Scientist: The target is an RHS repeat protein from Deinococcus, possibly just one domain of it: MGGLRVCERGDTTYLLDRSGRVRSLTYARLVPDNRLWVRQSYDRAGRLTGLSVNWSGFAGRLLDVRGSFDARGRLVKETGFRARGVTTPLGSYLRAVPRGLTC

The starting binder is a nanobody, numbered sequentially along its chain: QLQLVESGGGLVQAGGSMRLSCAASGTISFDIMGWHRQAPGKQRELVARIISGSTYYDDSVKGRFTISRDNTKNTVYLQMNSLKVEDTAVYYCAAAKPFTPDNPDSGKSYWGQGTQVTVSS

Co-folded model of the target and the binder:
């Protein structure tokens, strides 16, 4: 996290580089007996490169996956743990970076 | 109000069988359903879960317990065979929908009030 500035808005935390470009977007949904944690990673050009999704709760560990994206923004690789029966596409967890984000 | 209602508990001899049922009141269908239990003086623990037909069991009940689901009745079952004294507990039904970013109610879990299962030697 060296050299990155933290910007928090609602349930979302952004890490910004010195030029103000978002390098990381993290959000969580914490309810009794269920927990979702999502991190989106960006390169220096502001392109989405990675997604990490962790979901656990009363039904145990459900997702612990990492996705990689190509230059066109397409998910091209998924690795990690996905419980059988959990079919939610990783892309459904993505949040857009707000236009005009200021801290 | 949406409620999960367990039934089927009671007293049974070791080696016997018992079937628990859990019905959701209302028309909401859940993607994730499961059973937990809490023995006296112990923490609540996951016994079994079912997600889109795929099952998981705690090692302590594997081969003896079977979780199943009747989606037409919004009901989940736990068949318990070869019961042991250590299976004595309050059994709780639980259900949830998956987290989705656009639904503020997503990921919310619902619990029943529990049903006592007592296994005597």
């Amino acid at each position: 996290m060296g050299g990155l500035r933290v910007c928090e808005r609602g349930d979302t935390t952004y890490l910004l580089d010195r030029s103000g470009r978002v390098r990381s977007l993290t959000y969580a949904r914490l309810v009794p007996d269920n927990r979702l944690w999502v991190r989106q990673s960006y390169d220096r050009a502001g392109r989405l490169t990675g997604l990490s999704v962790n979901w656990s709760g009363f039904a145990g560990r459900l997702l612990d996956v990492r996705g990689s994206f190509d230059a066109r923004g397409r998910l091209v690789k998924e690795t990690g743990f996905r419980a059988r029966g959990v079919t939610t596409p990783l892309g459904s967890y993505l949040r857009a970076v707000p236009r005009g984000l200021t801290c | 109000q949406l409620q999960l209602v367990e039934s089927g508990g009671g007293l049974v001899q070791a080696g016997g069988s018992m079937r628990l049922s859990c019905a959701a009141s209302g028309t909401i269908s859940f993607d994730i359903m499961g059973w937990h239990r809490q023995a006296p003086g112990k923490q609540r623990e996951l016994v079994a879960r079912i997600i889109s037909g795929s099952t998981y069991y705690d090692d302590s009940v594997k081969g003896r317990f079977t979780i199943s689901r009747d989606n037409t009745k919004n009901t989940v079952y736990l068949q318990m065979n070869s019961l042991k004294v250590e299976d004595t507990a309050v059994y709780y039904c639980a259900a949830a929908k998956p987290f989705t970013p656009d639904n503020p109610d997503s990921g919310k879990s619902y619990w029943g009030q529990g049903t006592q299962v007592t296994v005597s030697s």

Where does it sit?

Colleague: Its CDR3 lies across the target's R29 to L36 stretch and reaches W55 and Y93. Framework, CDR1 and CDR3 residues surround target F58, while CDR2 meets target A59 and the R84 to V86 loop. All structures and binding effects here are computed, not measured.

Scientist: The first trial is S52G, in CDR2. Would I regret ordering it?

Colleague: Not really; predicted binding is about the same. Serine rests against target G85 and hydrogen-bonds to its backbone, while glycine makes no lasting contact, so that bond seems to be worth little. The starting design remains our baseline.

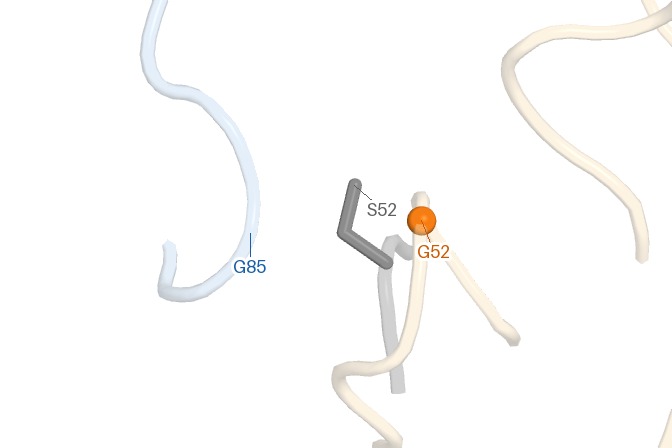
S52G beside target G85, with the old side chain gray, the new one orange and target residues blue. Here and below, any dashes link polar atoms that lie close in one sampled model; the text counts only contacts that most of the models share.

Scientist: Does the S109A variant, in CDR3, bind more tightly than the baseline?

Colleague: Yes, it is predicted to, and it becomes the baseline. Alanine gives up serine's hydrogen bond to the backbone of target P32 but stays against target F58. A small nonpolar group may suit that aromatic neighbor better than a hydroxyl, which is costly to take out of water.

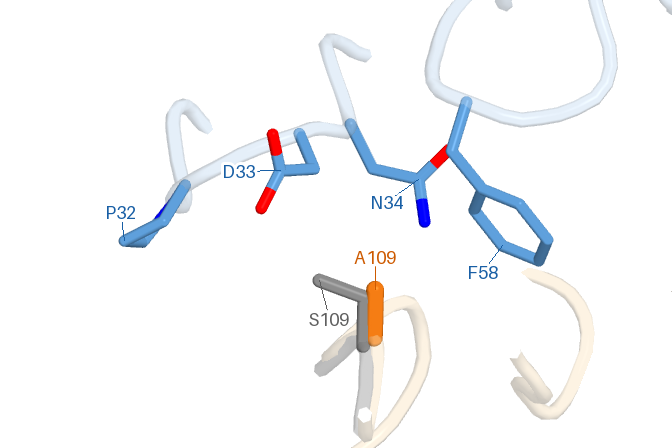
S109A with target P32, D33, N34 and F58.

Scientist: Is binding impaired by P101L, also in CDR3?

Colleague: Not at all; the prediction improves, so leucine is carried forward. Proline touches target S92 and Y93, whereas leucine touches Y27 and Y93. The benefit could come from the new packing or from freeing the backbone of proline's ring.

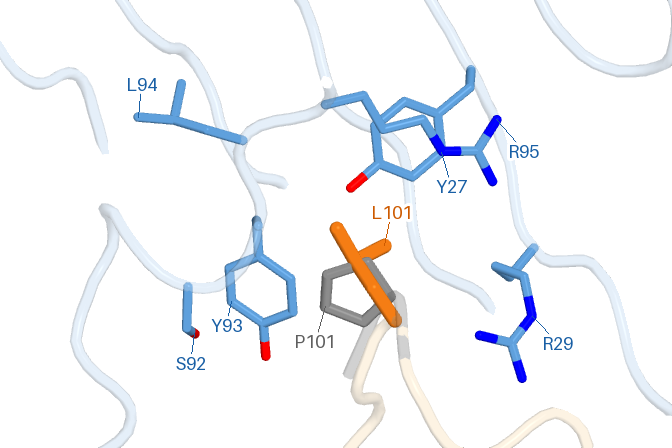
P101L with target Y27, S92 and Y93.

Scientist: Can you tell me how binding shifts, if at all, with P98W in the same loop?

Colleague: It hardly shifts in the prediction, and the baseline stands. Tryptophan keeps the contact with target W55 and adds V86 and T88, but binder F99 loses a backbone hydrogen bond to target Y93. The gains and the loss may cancel.

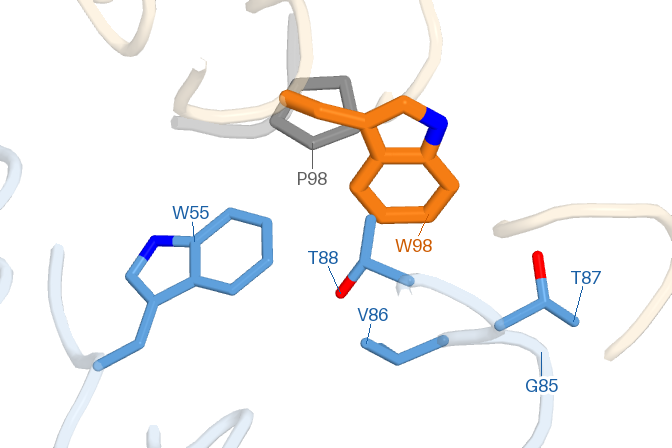
P98W with target W55, V86 and T88.

Scientist: Would I regret ordering L101A together with A109S?

Colleague: Probably; modelled binding gets worse, so neither is kept. Binder A101 leaves target Y27, stays on Y93 and makes backbone hydrogen bonds to R29 and R95. Binder S109 regains its bond to target P32, while binder F99 loses its bond to target Y93. This trial alone cannot divide the blame.

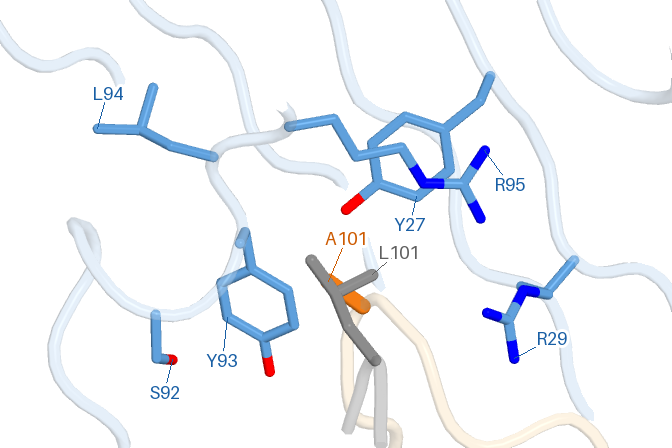
L101A with target Y27, R29, Y93 and R95.

Scientist: Does T100G, in CDR3, give tighter binding than the baseline?

Colleague: No, weaker binding is expected, and threonine stays. Both residues bond to target R29 through the backbone, but binder F99 again loses its bond to target Y93. Glycine's flexibility may unsettle the loop.

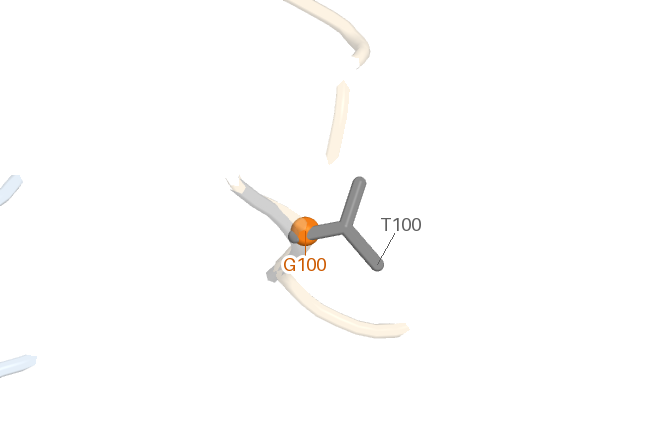
T100G, with no target residue near enough to be drawn.

Scientist: Does the CDR2 replacement I51M impair binding?

Colleague: Yes, severely in the prediction, so it is dropped. Isoleucine lies against target G85 and V86, while methionine touches L62 and V86. Binder S54 even gains a hydrogen bond to the backbone of target R84. Isoleucine's compact, branched shape may fit this loop better, but the contacts don't explain so large a loss.

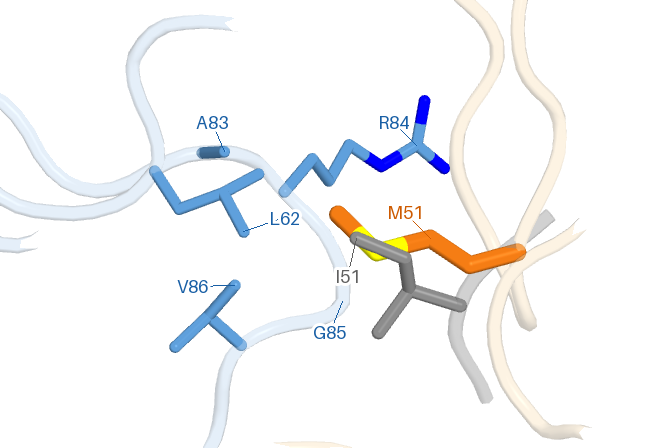
I51M with target L62, R84, G85 and V86.

Scientist: How does binding shift, if at all, with A109S alone?

Colleague: Computed binding shifts sharply downward, so alanine remains. Serine restores the bond to target P32 and still touches F58, which again suggests that a hydroxyl here costs more than its bond repays. The reversal could account for the loss when paired with L101A, though it is unclear why it does more harm alone.

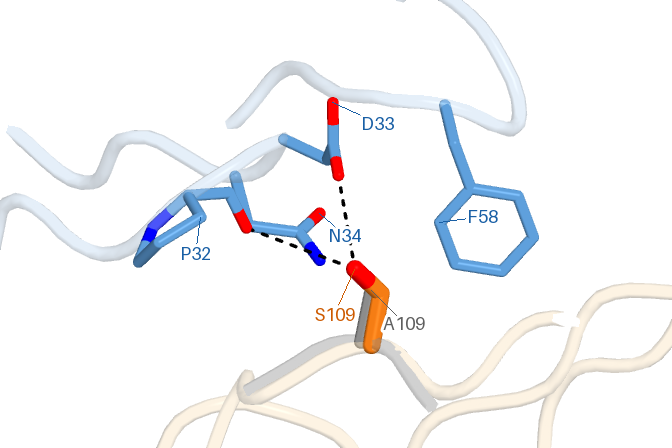
A109S with target P32, D33, N34 and F58.

Scientist: Is S52N something I'd regret ordering?

Colleague: No, it improves predicted binding and joins the baseline. Asparagine stays against target G85 without serine's hydrogen bond. Its larger amide may fit the loop surface better, although no new contact accounts for the gain.

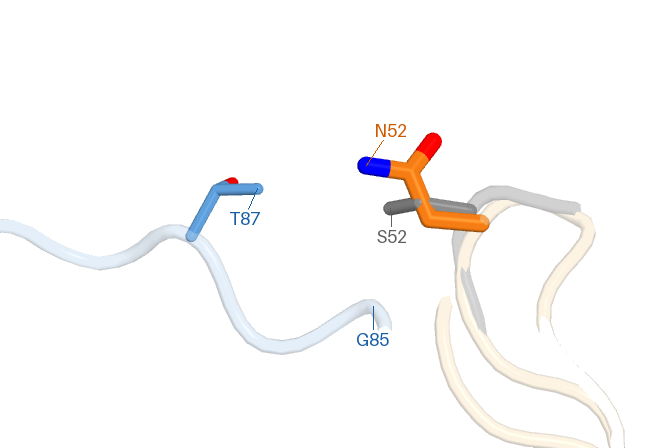
S52N with target G85 and T87.

Scientist: Does R49N, also in CDR2, hold the target more tightly?

Colleague: No, less tightly as modelled, so arginine stays. Asparagine keeps the packing and backbone bond with target A59 but no longer reaches L62, and the binder's framework residue L46 loses touch with target A59. Arginine's long side chain probably helps fill this patch.

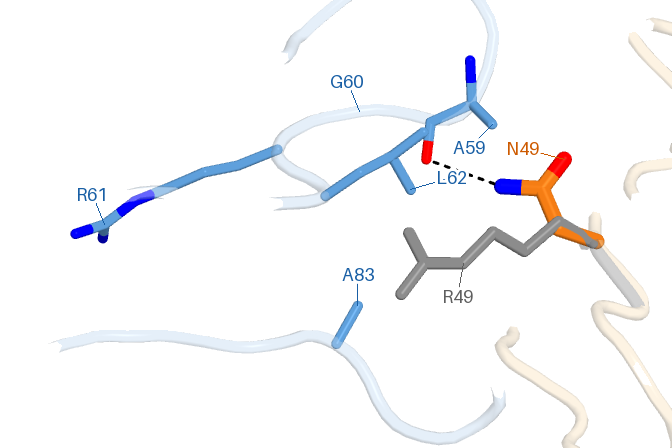
R49N with target A59, G60, R61 and L62.

Scientist: Is binding impaired by L101A on its own?

Colleague: No, it is predicted to be roughly preserved, and the baseline keeps leucine. Alanine loses target Y27, holds on to Y93 and adds a backbone bond to R95. The Y27 contact thus looks dispensable, and leucine's earlier gain may owe more to removing proline.

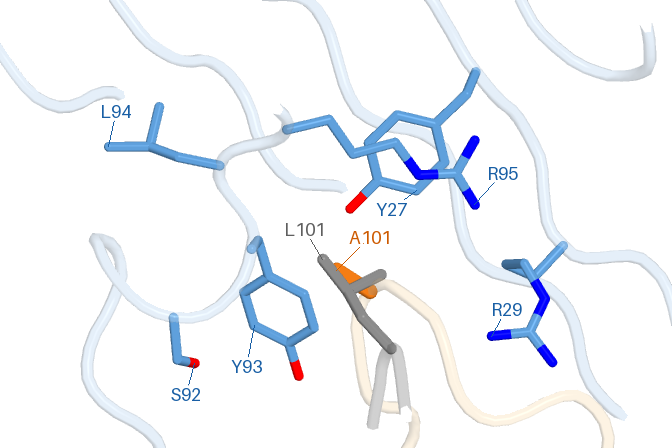
L101A with target Y27, Y93 and R95.

Scientist: Which way does binding move, if either, with L101F plus A109L?

Colleague: Downward in the prediction, so both are set aside. Binder F101 touches target Y27 but loses Y93, while binder L109 adds target D33 to its F58 contact. Binder P98 also comes off target W55, and binder F99 off target V31 and R35. The added bulk may displace CDR3, but neither replacement is tested alone.

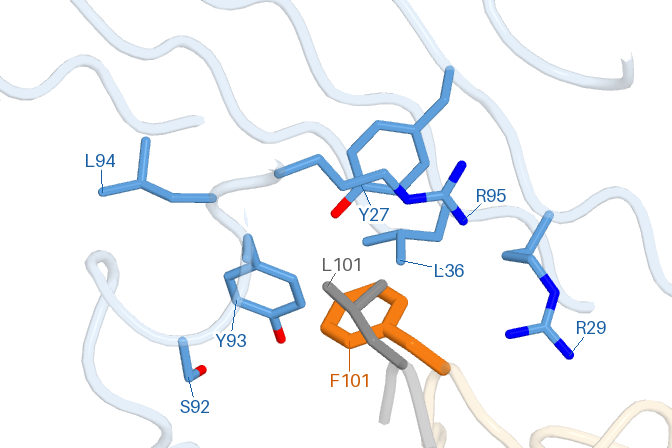
L101F with target Y27, L36 and Y93.

Scientist: Would ordering N52G be a cause for regret?

Colleague: Probably; expected binding gets worse, and asparagine is retained. Glycine gives up the contact with target G85. Since glycine roughly matches serine in the earlier trial, asparagine seems to offer something that both smaller residues lack.

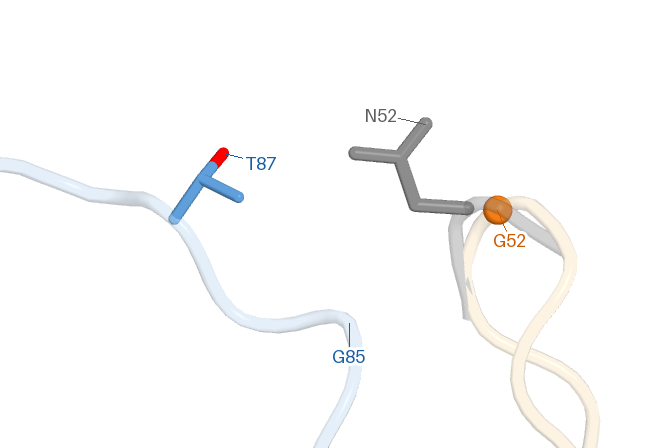
N52G with target G85 and T87.

Scientist: Does I32L in CDR1, combined with A109F, bind more tightly than the baseline?

Colleague: No, it is predicted to bind far less tightly, and neither is adopted. Binder residue 32 trades target W55 and F58 for A59 and L62, while binder residue 109 trades target F58 for D33, N34 and A59. Binder A94 and A96 also lose target F58, and binder R49 stops packing against target A59. The pocket around F58 appears disrupted, though either replacement could be responsible.

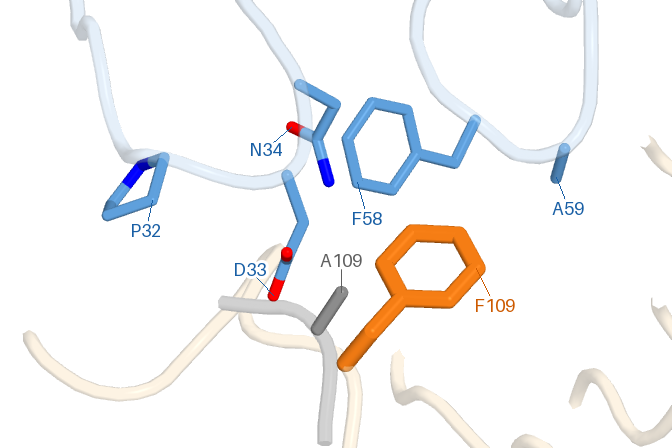
A109F with target D33, N34, F58 and A59.

Scientist: Is binding impaired by P98A with L101Q?

Colleague: Not at all; modelled binding is enhanced, and both enter the baseline. Binder A98 keeps the contact with target W55. Binder Q101 leaves target Y27, stays on Y93, and hydrogen-bonds to R95 and the backbones of S92 and L94, while binder N103 loses its backbone bond to target R29. Glutamine's amide both donates and accepts hydrogen bonds, which plausibly suits this polar edge, but the credit belongs to the pair.

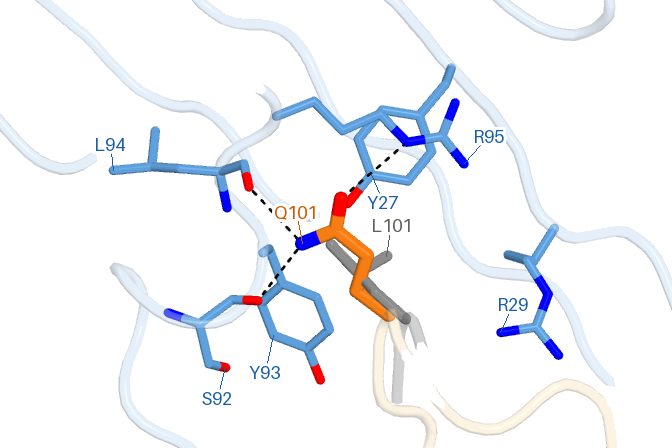
L101Q with target S92, Y93, L94 and R95.

Scientist: Could you tell me whether binding shifts with I51L?

Colleague: It shifts downward in the prediction, so isoleucine stays. Leucine keeps target G85 and V86 but loses L62, which isoleucine also touches in this baseline. Binder N103 regains its bond to target R29, apparently without compensating. With methionine also faring worse, shape seems to matter here beyond hydrophobicity.

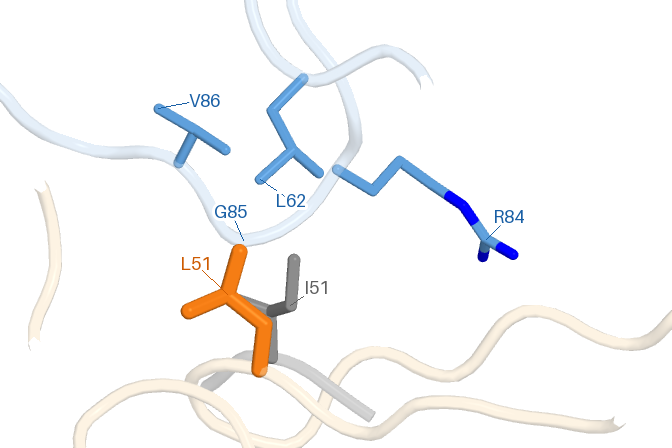
I51L with target L62, G85 and V86.

Scientist: Which design is best overall?

Colleague: The one carrying S52N, P98A, P101Q and S109A. It is predicted to bind far better than the start, with a confidently modelled interface: QLQLVESGGGLVQAGGSMRLSCAASGTISFDIMGWHRQAPGKQRELVARIINGSTYYDDSVKGRFTISRDNTKNTVYLQMNSLKVEDTAVYYCAAAKAFTQDNPDSGKAYWGQGTQVTVSS

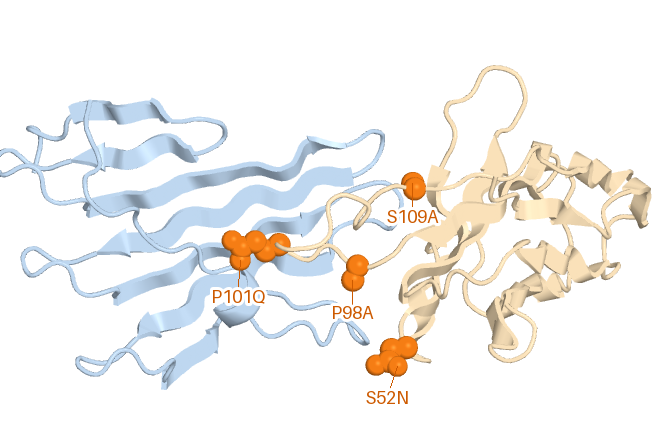
The whole final complex, with the target pale blue, the binder pale orange and side chains that differ from the start as orange spheres.

Scientist: So what does this target want from a binder?

Colleague: The predictions favor a snug pocket for target F58, lined by binder I32, H36, A94, A96, W111 and a small nonpolar alanine at 109. Next to it, the binder's aromatic F99 spans target R29, L36 and W55, though no trial replaces it.

In CDR3 they favor threonine at 100, and alanine at 98 paired with a hydrogen-bonding glutamine at 101. In CDR2 they favor a long arginine at 49, a beta-branched isoleucine at 51 and asparagine at 52.

They argue against serine at binder position 109, glycine at 52 or 100, asparagine at 49, and methionine or leucine at 51. Bulk at 109 also looks risky, although it appears only alongside other replacements. Across these predictions, fit seems a better guide than simply adding a hydrogen bond.